# An antibody Fv against a Streptomyces winged helix-turn-helix protein

The starting design is an antibody Fv modelled across the helices and strands of its target, a winged helix-turn-helix domain-containing protein from an unclassified Streptomyces.

Target: MPRSLETLLGRPRAQILALLSEPASTTELAHRLNVSPPAVSQHLSVLAAAHLVDRTRHGRHVHYRQSPLGAALHTAQNDPPPHP

Starting design: VH: QVQLLESGGKLVKPGGSLRLSCAASGFTFSEYAMIWIRQAPGKGLEWISYIFPHRSYKIYADSLMGRFTISRDNAKNSLYLQMNSLRTEDTAVYYCARLDELEIPGGDTVALFEHWGQGTLVTVSS VL: DIVMTQSPLSLPVTPGEPASISCRSSQSLVDSNGKNYLEWYLQKPGQSPQLLIYLASNRFSGVPDRFSGSGSGTDFTLKISRVEAEDAGVYYCMQVFSPKPTFGGGTKVEIK

A model of the two together, with the target as the first chain:
Amino acid sequence: MPRSLETLLGRPRAQILALLSEPASTTELAHRLNVSPPAVSQHLSVLAAAHLVDRTRHGRHVHYRQSPLGAALHTAQNDPPPHP
Amino acid sequence: QVQLLESGGKLVKPGGSLRLSCAASGFTFSEYAMIWIRQAPGKGLEWISYIFPHRSYKIYADSLMGRFTISRDNAKNSLYLQMNSLRTEDTAVYYCARLDELEIPGGDTVALFEHWGQGTLVTVSS
Amino acid sequence: DIVMTQSPLSLPVTPGEPASISCRSSQSLVDSNGKNYLEWYLQKPGQSPQLLIYLASNRFSGVPDRFSGSGSGTDFTLKISRVEAEDAGVYYCMQVFSPKPTFGGGTKVEIK
């Protein structure tokens, strides 16, 4: 799976980015990664600040998806390239 | 405006099956995770299950031991709970609720249960 | 799972007097930024639960200011400064620190 992304982002953030190929909330990601919701929320804030994920809002309700940049970065990792 | 209405609760015998429904309106149902929560008579609240909107990812409380299945039909704005191998301890009022992920200062989120239905009573008795 | 323990189980209160409800968790609910993932809900007789407090101390929209939440880590309190008849019901704390939410056993507030 994505090796250079794990090196660059750390394993939890790389996993979150991969899972956000479909929209998800903090609660869903916490279950899928077996990580506390607060820890996931903090990773998402970092990824959002780096413009790798976007927030989608319905009123004050929020969930996340890959940004165009995040999707491009994740897609590049799906090819099995040599480690950088 | 958000409305949730459970139905299907009735008296069933132990070992029986029952399907509960929750009709949703006043919001874009397909964008929200949905919840089943139950309350046995004279007892507290117990979370049963989440179903998430994209992928239909599902999580259950361990106490159900694989006997219940949550599902949704986004075209009908409906949430379901299929209950099999019912036991007397499953006697409860069953609520559906919407899972909200509220954005808070600093960019983090918190899960909360703002919108609940009125509940539907399931009685499991000989 | 995180076990939530409430006390007292039943709390008879004279109208106009204060009430205090305790909730204790088996694990800390505080994150690295100091936020406590604890909520309070009220279930009035014959009704479904309603949200009162989130993040231990934030009143939800429309909740009267006589309700206040406090505490950190494992020890939390809901206070009602002057109880009114409409405050009767069962109060539940709930944690959302872990992926599986859990409720306290409830505290029944009765108006005498």
């Amino acid at each position: 799976m994505p090796r250079s992304l794990e090196t660059l982002l750390g394993r939890p953030r790389a996993q979150i980015l991969a899972l956000l190929s479909e929209p998800a909330s903090t609660t869903e990601l916490a279950h899928r990664l077996n990580v506390s919701p607060p820890a996931v929320s903090q990773h998402l804030s970092v990824l959002a600040a780096a413009h790798l994920v976007d927030r989608t809002r319905h009123g004050r309700h929020v969930h996340y998806r890959q940004s165009p940049l995040g999707a491009a970065l994740h897609t590049a990792q799906n090819d099995p390239p040599p480690h950088p | 405006q958000v409305q949730l209405l459970e139905s299907g609760g009735k008296l069933v015998k132990p070992g029986g099956s029952l399907r509960l429904s929750c009709a949703a309106s006043g919001f874009t149902f397909s964008e929200y995770a949905m919840i089943w929560i139950r309350q046995a008579p004279g007892k507290g609240l117990e979370w049963i299950s989440y179903i998430f909107p994209h992928r239909s990812y599902k999580i259950y409380a361990d106490s159900l031991m694989g006997r219940f299945t949550i599902s949704r039909d986004n075209a009908k704005n409906s949430l379901y709970l299929q209950m099999n191998s019912l036991r007397t301890e499953d006697t409860a009022v069953y609520y559906c609720a919407r899972l909200d992920e509220l954005e808070i200062p600093g960019g983090d989120t918190v899960a909360l249960f703002e919108h609940w239905g009125q509940g539907t009573l399931v009685t499991v008795s000989s | 799972d995180i076990v939530m323990t409430q006390s007292p189980l039943s709390l008879p209160v004279t109208p106009g007097e204060p009430a205090s409800i305790s909730c204790r968790s088996s694990q800390s609910l505080v994150d690295s930024n100091g936020k406590n993932y604890l909520e309070w809900y009220l279930q009035k007789p014959g009704q479904s639960p309603q949200l009162l407090i989130y993040l231990a101390s934030n009143r939800f929209s429309g909740v009267p200011d006589r309700f206040s939440g406090s505490g950190s880590g494992t020890d939390f309190t809901l206070k009602i400064s002057r109880v009114e008849a409409e405050d009767a019901g069962v109060y539940y704390c709930m944690q959302v620190f872990s992926p599986k939410p859990t409720f306290g056993g409830g505290t029944k507030v009765e108006i005498k």

All structures and binding outcomes here are computed, not measured. Numbering is sequential along each chain; antibody residues carry VH or VL, and unprefixed residues belong to the target.

CDR-H3 occupies the centre of the site. VH Glu101 hydrogen-bonds to Ser25 and Thr27, VH Glu103 forms salt bridges with Arg55 and Arg57, and their backbones pair with Val62 and Arg60, respectively. CDR-H1 lies beside His58, His61 and His63, CDR-H2 covers the helix around Glu28 and His31, and VL gathers around Pro38.

## VH Ile59→Asn

Q: Does this substitution improve binding to the target?

A: No, it is predicted to be roughly neutral. Asparagine keeps isoleucine's contact with His31 and adds a hydrogen bond, without evident benefit. The starting sequence remains the working design, which changes only when a variant improves on it.

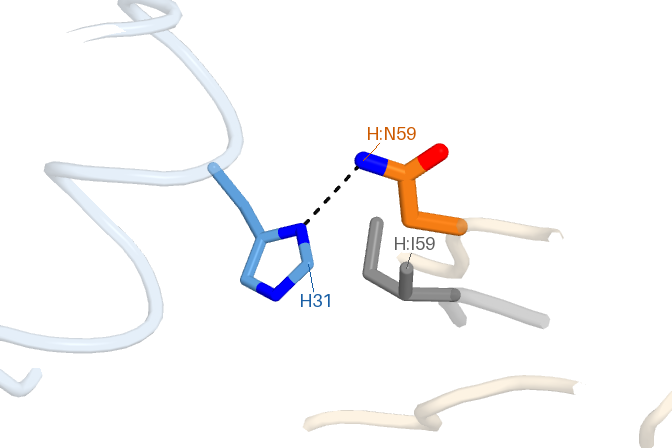
VH Ile59→Asn beside His31, with the old side chain gray, the new one orange and target residues blue. Each close-up shows one of several predicted models, with close polar atoms joined by dashes; only those that persist from model to model count as bonds in the text.

## VH Glu31→Lys + VH Tyr57→His

Q: Would you expect this pair to help the binder engage the target?

A: No, it is expected to hinder engagement. Lysine gives up glutamate's contacts with His58 and His63 and only grazes His61. Histidine keeps tyrosine's partners, Glu28 and Arg32, adding hydrogen bonds, while VH Glu103 loses its backbone pairing with Arg60. Neither substitution can be blamed alone.

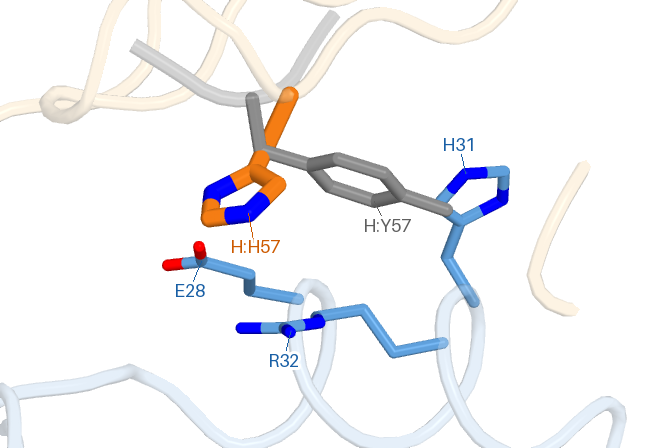
VH Tyr57→His with Glu28, His31 and Arg32.

## VH Ala111→Asn

Q: What verdict would you give this substitution?

A: Neutral; predicted binding is flat. Alanine scarcely reaches Thr27, whereas asparagine hydrogen-bonds to it. VH Glu101 already bonds to that threonine, so another partner may add little.

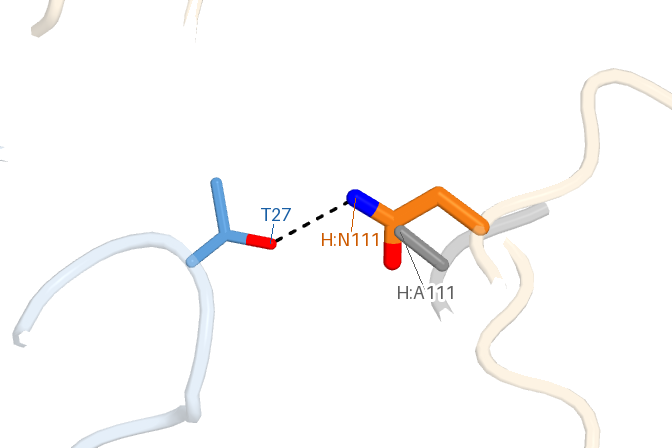
VH Ala111→Asn beside Thr27.

## VH Asp108→Val

Q: Is this variant a stronger binder than the working design, or a weaker one?

A: A weaker one, as modelled. Aspartate hydrogen-bonds to Ser41 and Ser45 on a target helix. Valine cannot, and it hardly reaches Ser41, so it probably sacrifices those bonds without useful packing in return.

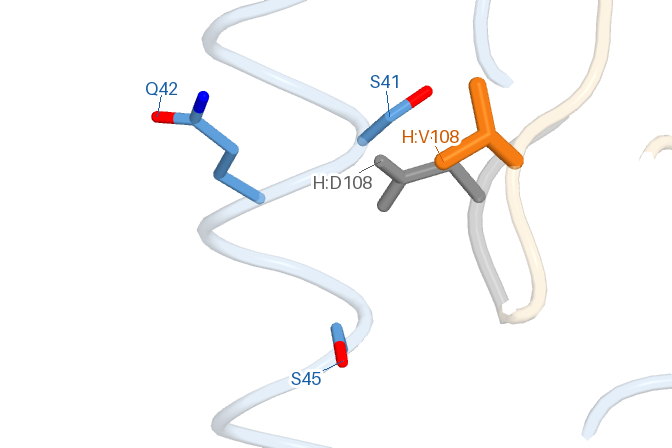
VH Asp108→Val with Ser41, Gln42 and Ser45.

## VH Arg55→Asp + VH Tyr57→Asp

Q: Suppose both were present. Would the binder become poorer?

A: No, it is predicted to be about as good as before. VH Asp55 loses arginine's salt bridge to Glu28 and its bond to the Leu19 backbone. VH Asp57 turns tyrosine's contact with Arg32 into a salt bridge but sits near the like-charged Glu28. Elsewhere VH Glu114 pairs with Arg60, so gains and losses may cancel.

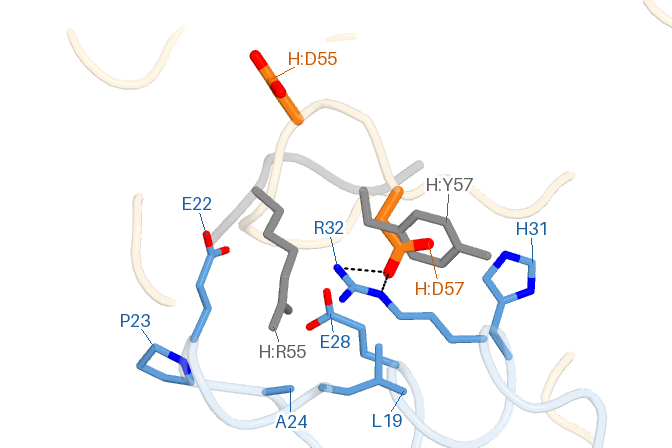
VH Arg55→Asp + VH Tyr57→Asp with Leu19, Glu22, Glu28 and Arg32.

## VH Asp100→Glu

Q: Does lengthening this acidic side chain improve binding?

A: Yes, predicted binding improves. Either residue only brushes His61, so direct contacts do not explain the gain. A shift in how the loops sit may contribute: VH Tyr32 now hydrogen-bonds to the His58 backbone, and His31 bonds to VH Tyr57 instead of the VL Pro99 backbone. The substitution enters the working design.

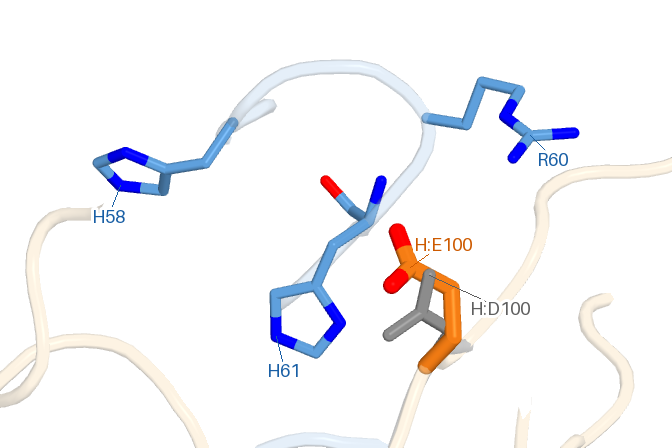
VH Asp100→Glu with His58, Arg60 and His61.

## VH Leu102→Tyr

Q: Would you expect tyrosine here to help engagement?

A: Yes, it is predicted to help. Leucine rests against Arg60 in a target loop, and tyrosine keeps that contact while adding a hydrogen bond. A broad ring with a polar tip suits arginine, which may outweigh the lost salt bridges from VH Glu103 to Arg55 and VH Glu114 to Arg60. The tyrosine is carried forward.

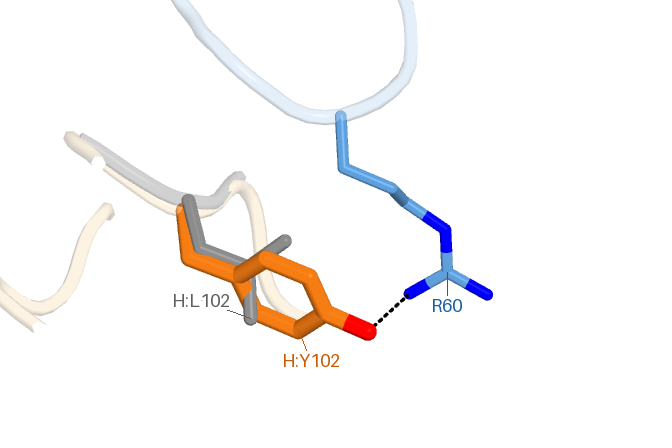
VH Leu102→Tyr beside Arg60.

## VH Asp108→Leu + VL Lys100→Thr

Q: What verdict would you give this pair?

A: Favourable; computed binding goes up. Leucine loses aspartate's bonds to Ser41 and Ser45 but stays against Ser41, and the VH Gly106 backbone picks up Ser45. Its longer reach may preserve packing that valine could not. Threonine, like lysine, only skims His31, though it removes a positive charge. The credit cannot be divided, and both join the working design.

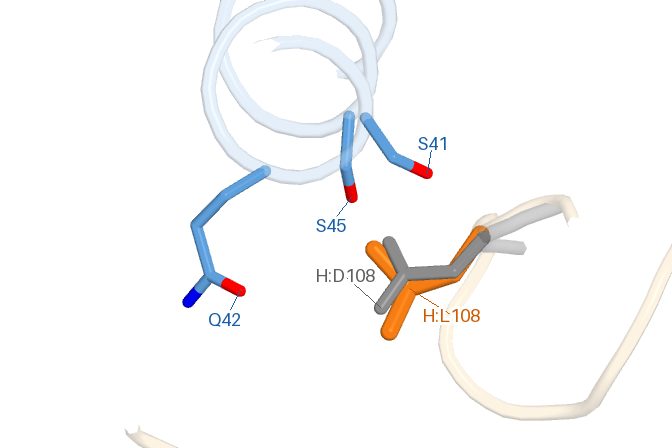
VH Asp108→Leu with Ser41, Gln42 and Ser45.

## VL Asn33→Lys

Q: Which better describes this variant, a stronger binder or a weaker one?

A: Neither; it is predicted to bind equivalently. Asparagine's hydrogen bond to Gln42 gives way to simple contact from lysine, suggesting that the bond contributes little.

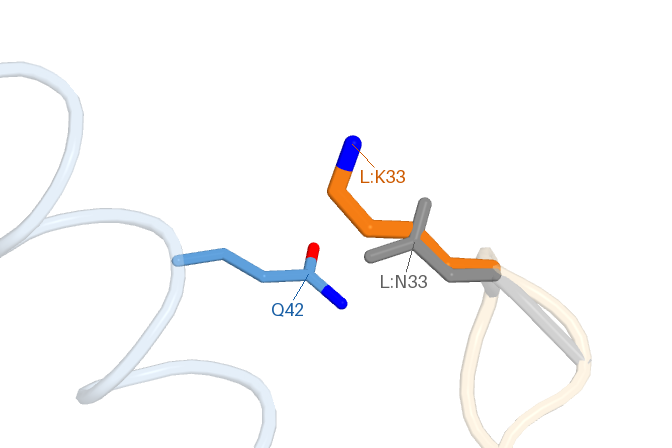
VL Asn33→Lys beside Gln42.

## VH Tyr57→Arg + VL Ser98→Lys

Q: Suppose both positive charges were added. Would the binder become poorer?

A: Yes, poorer in the prediction. Arginine forms salt bridges with Glu22 and Glu28, but abandons tyrosine's hold on His31 and approaches the positive Arg32. Lysine, like serine, makes only glancing contact with Pro37. Repulsion and lost ring packing are plausible causes, although neither substitution is tested alone.

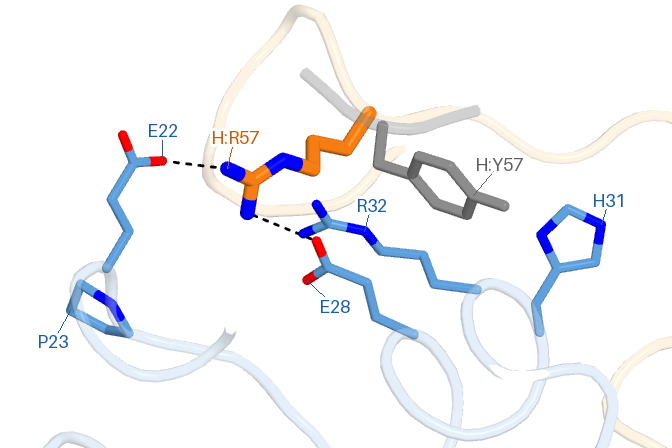
VH Tyr57→Arg with Glu22, Glu28, His31 and Arg32.

## VH Arg55→Phe

Q: Does phenylalanine here improve binding?

A: No, the modelled effect is roughly neutral. The ring stays against Glu22 but loses arginine's Glu28 salt bridge and its bonds to the Leu19 and Glu22 backbones. Relief of repulsion from Arg32 may compensate.

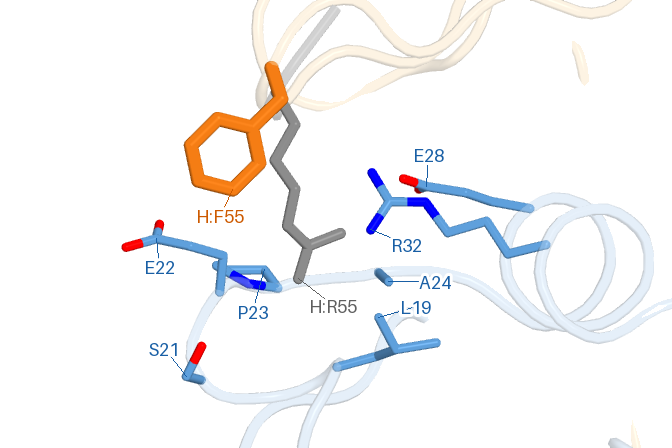
VH Arg55→Phe with Leu19, Glu22, Glu28 and Arg32.

## VL Ser98→Leu

Q: Would you expect leucine here to help engagement?

A: No, predicted engagement seems unaffected. Both serine and leucine sit at the fringe of Pro37, so the added hydrophobic surface apparently finds little to cover.

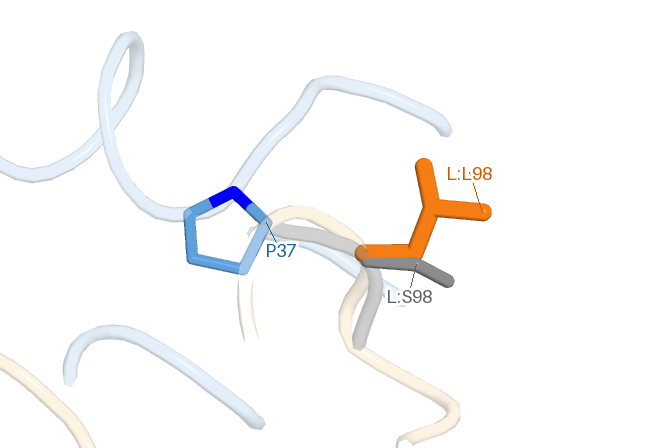
VL Ser98→Leu beside Pro37.

## VH Ile59→Tyr

Q: What verdict would you give an aromatic ring here?

A: Neutral; computed binding is level. Tyrosine lies against His31 as isoleucine does, while neighbouring VH Tyr57 switches its hydrogen bond from His31 to Arg32. The contacts seem to be redistributed without net gain.

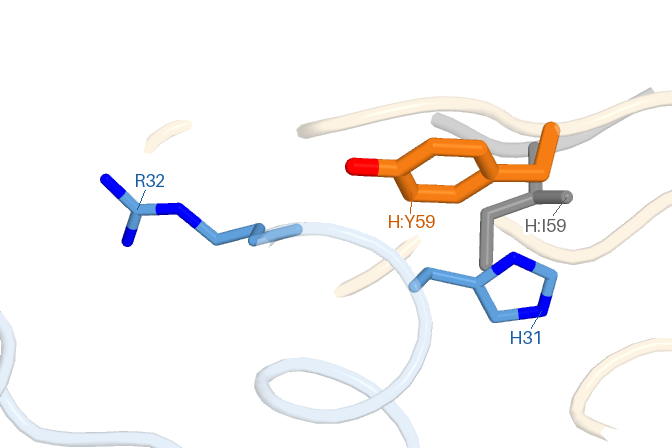
VH Ile59→Tyr with His31 and Arg32.

## VH Tyr32→Asn

Q: Is this variant stronger or weaker than the working design?

A: Weaker, by prediction. Tyrosine's packing against His61 is exchanged for a hydrogen bond. VH Glu31 also loses its His58 contact and His63 bond, and VH Thr109 leaves Val62. The small polar side chain probably covers this strand too sparsely.

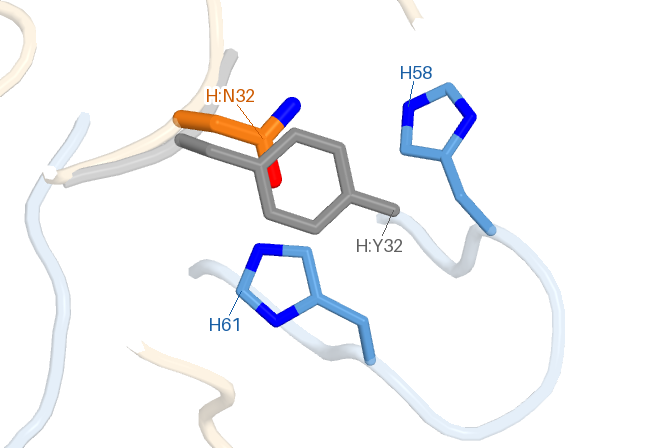
VH Tyr32→Asn with His58 and His61.

## VH Tyr32→Met

Q: Suppose methionine were present. Would the binder become poorer?

A: No, it is modelled as about equally good. Methionine preserves tyrosine's packing against His61, although VH Glu31 loses its bond to His63. Together with the asparagine result, this suggests that bulk matters more here than aromaticity.

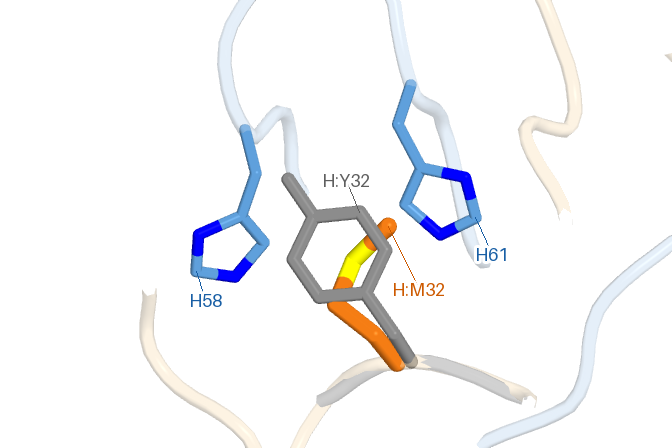
VH Tyr32→Met with His58 and His61.

## VL Asp31→Tyr

Q: Does this substitution improve binding?

A: No, predicted binding is about the same. Tyrosine keeps aspartate's contact with Pro38 and extends to Ala39, but VL Phe97 loses touch with Ser36, perhaps offsetting the addition.

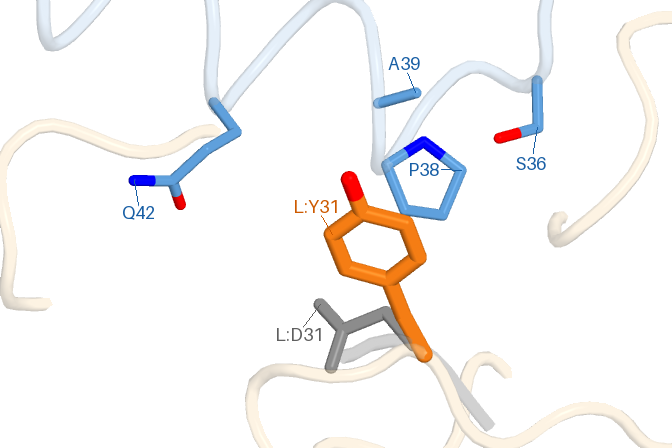
VL Asp31→Tyr with Ser36, Pro38, Ala39 and Gln42.

## VH Asp100→Glu + VH Leu102→Tyr + VH Asp108→Leu + VL Lys100→Thr

The best design overall carries these four substitutions. It is predicted to bind far better than the starting design, and its interface is modelled with confidence.

Final design: VH: QVQLLESGGKLVKPGGSLRLSCAASGFTFSEYAMIWIRQAPGKGLEWISYIFPHRSYKIYADSLMGRFTISRDNAKNSLYLQMNSLRTEDTAVYYCARLEEYEIPGGLTVALFEHWGQGTLVTVSS VL: DIVMTQSPLSLPVTPGEPASISCRSSQSLVDSNGKNYLEWYLQKPGQSPQLLIYLASNRFSGVPDRFSGSGSGTDFTLKISRVEAEDAGVYYCMQVFSPTPTFGGGTKVEIK

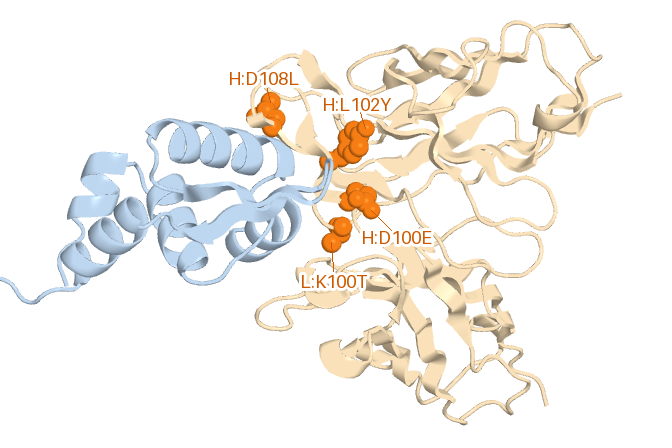
The whole final complex, with the target pale blue, the binder pale orange and side chains that differ from the start as orange spheres.

## What this target wants from a binder

The predictions favour a CDR-H3 that pairs its backbone with Arg60 and Val62. VH Glu101 supplies a carboxylate to Ser25 and Thr27, VH Glu103 complements Arg57, and VH Thr109 bonds to Thr26. Alongside, VH Tyr50 and VH Phe52 cover Thr27, while VL Tyr37 and VL Phe97 meet Pro38. These positions are never varied, so their importance is inferred from contacts.

Among the tested positions, the predictions prefer glutamate at VH 100 and tyrosine at VH 102, facing Arg60. Leucine at VH 108 is favoured in combination with threonine at VL 100. VH 32 appears to need a large side chain, such as tyrosine or methionine, against His61.

They argue against asparagine at VH 32, valine at VH 108, and the pairs VH Glu31→Lys + VH Tyr57→His and VH Tyr57→Arg + VL Ser98→Lys. Both pairs make the binder more positive, which may suit this arginine-bearing surface poorly. VH 55, VH 59, VL 31 and VL 33 tolerate the replacements tried, and VL 98 tolerates leucine. An extra hydrogen bond or salt bridge does not reliably improve predicted binding, especially when packing is lost to make it.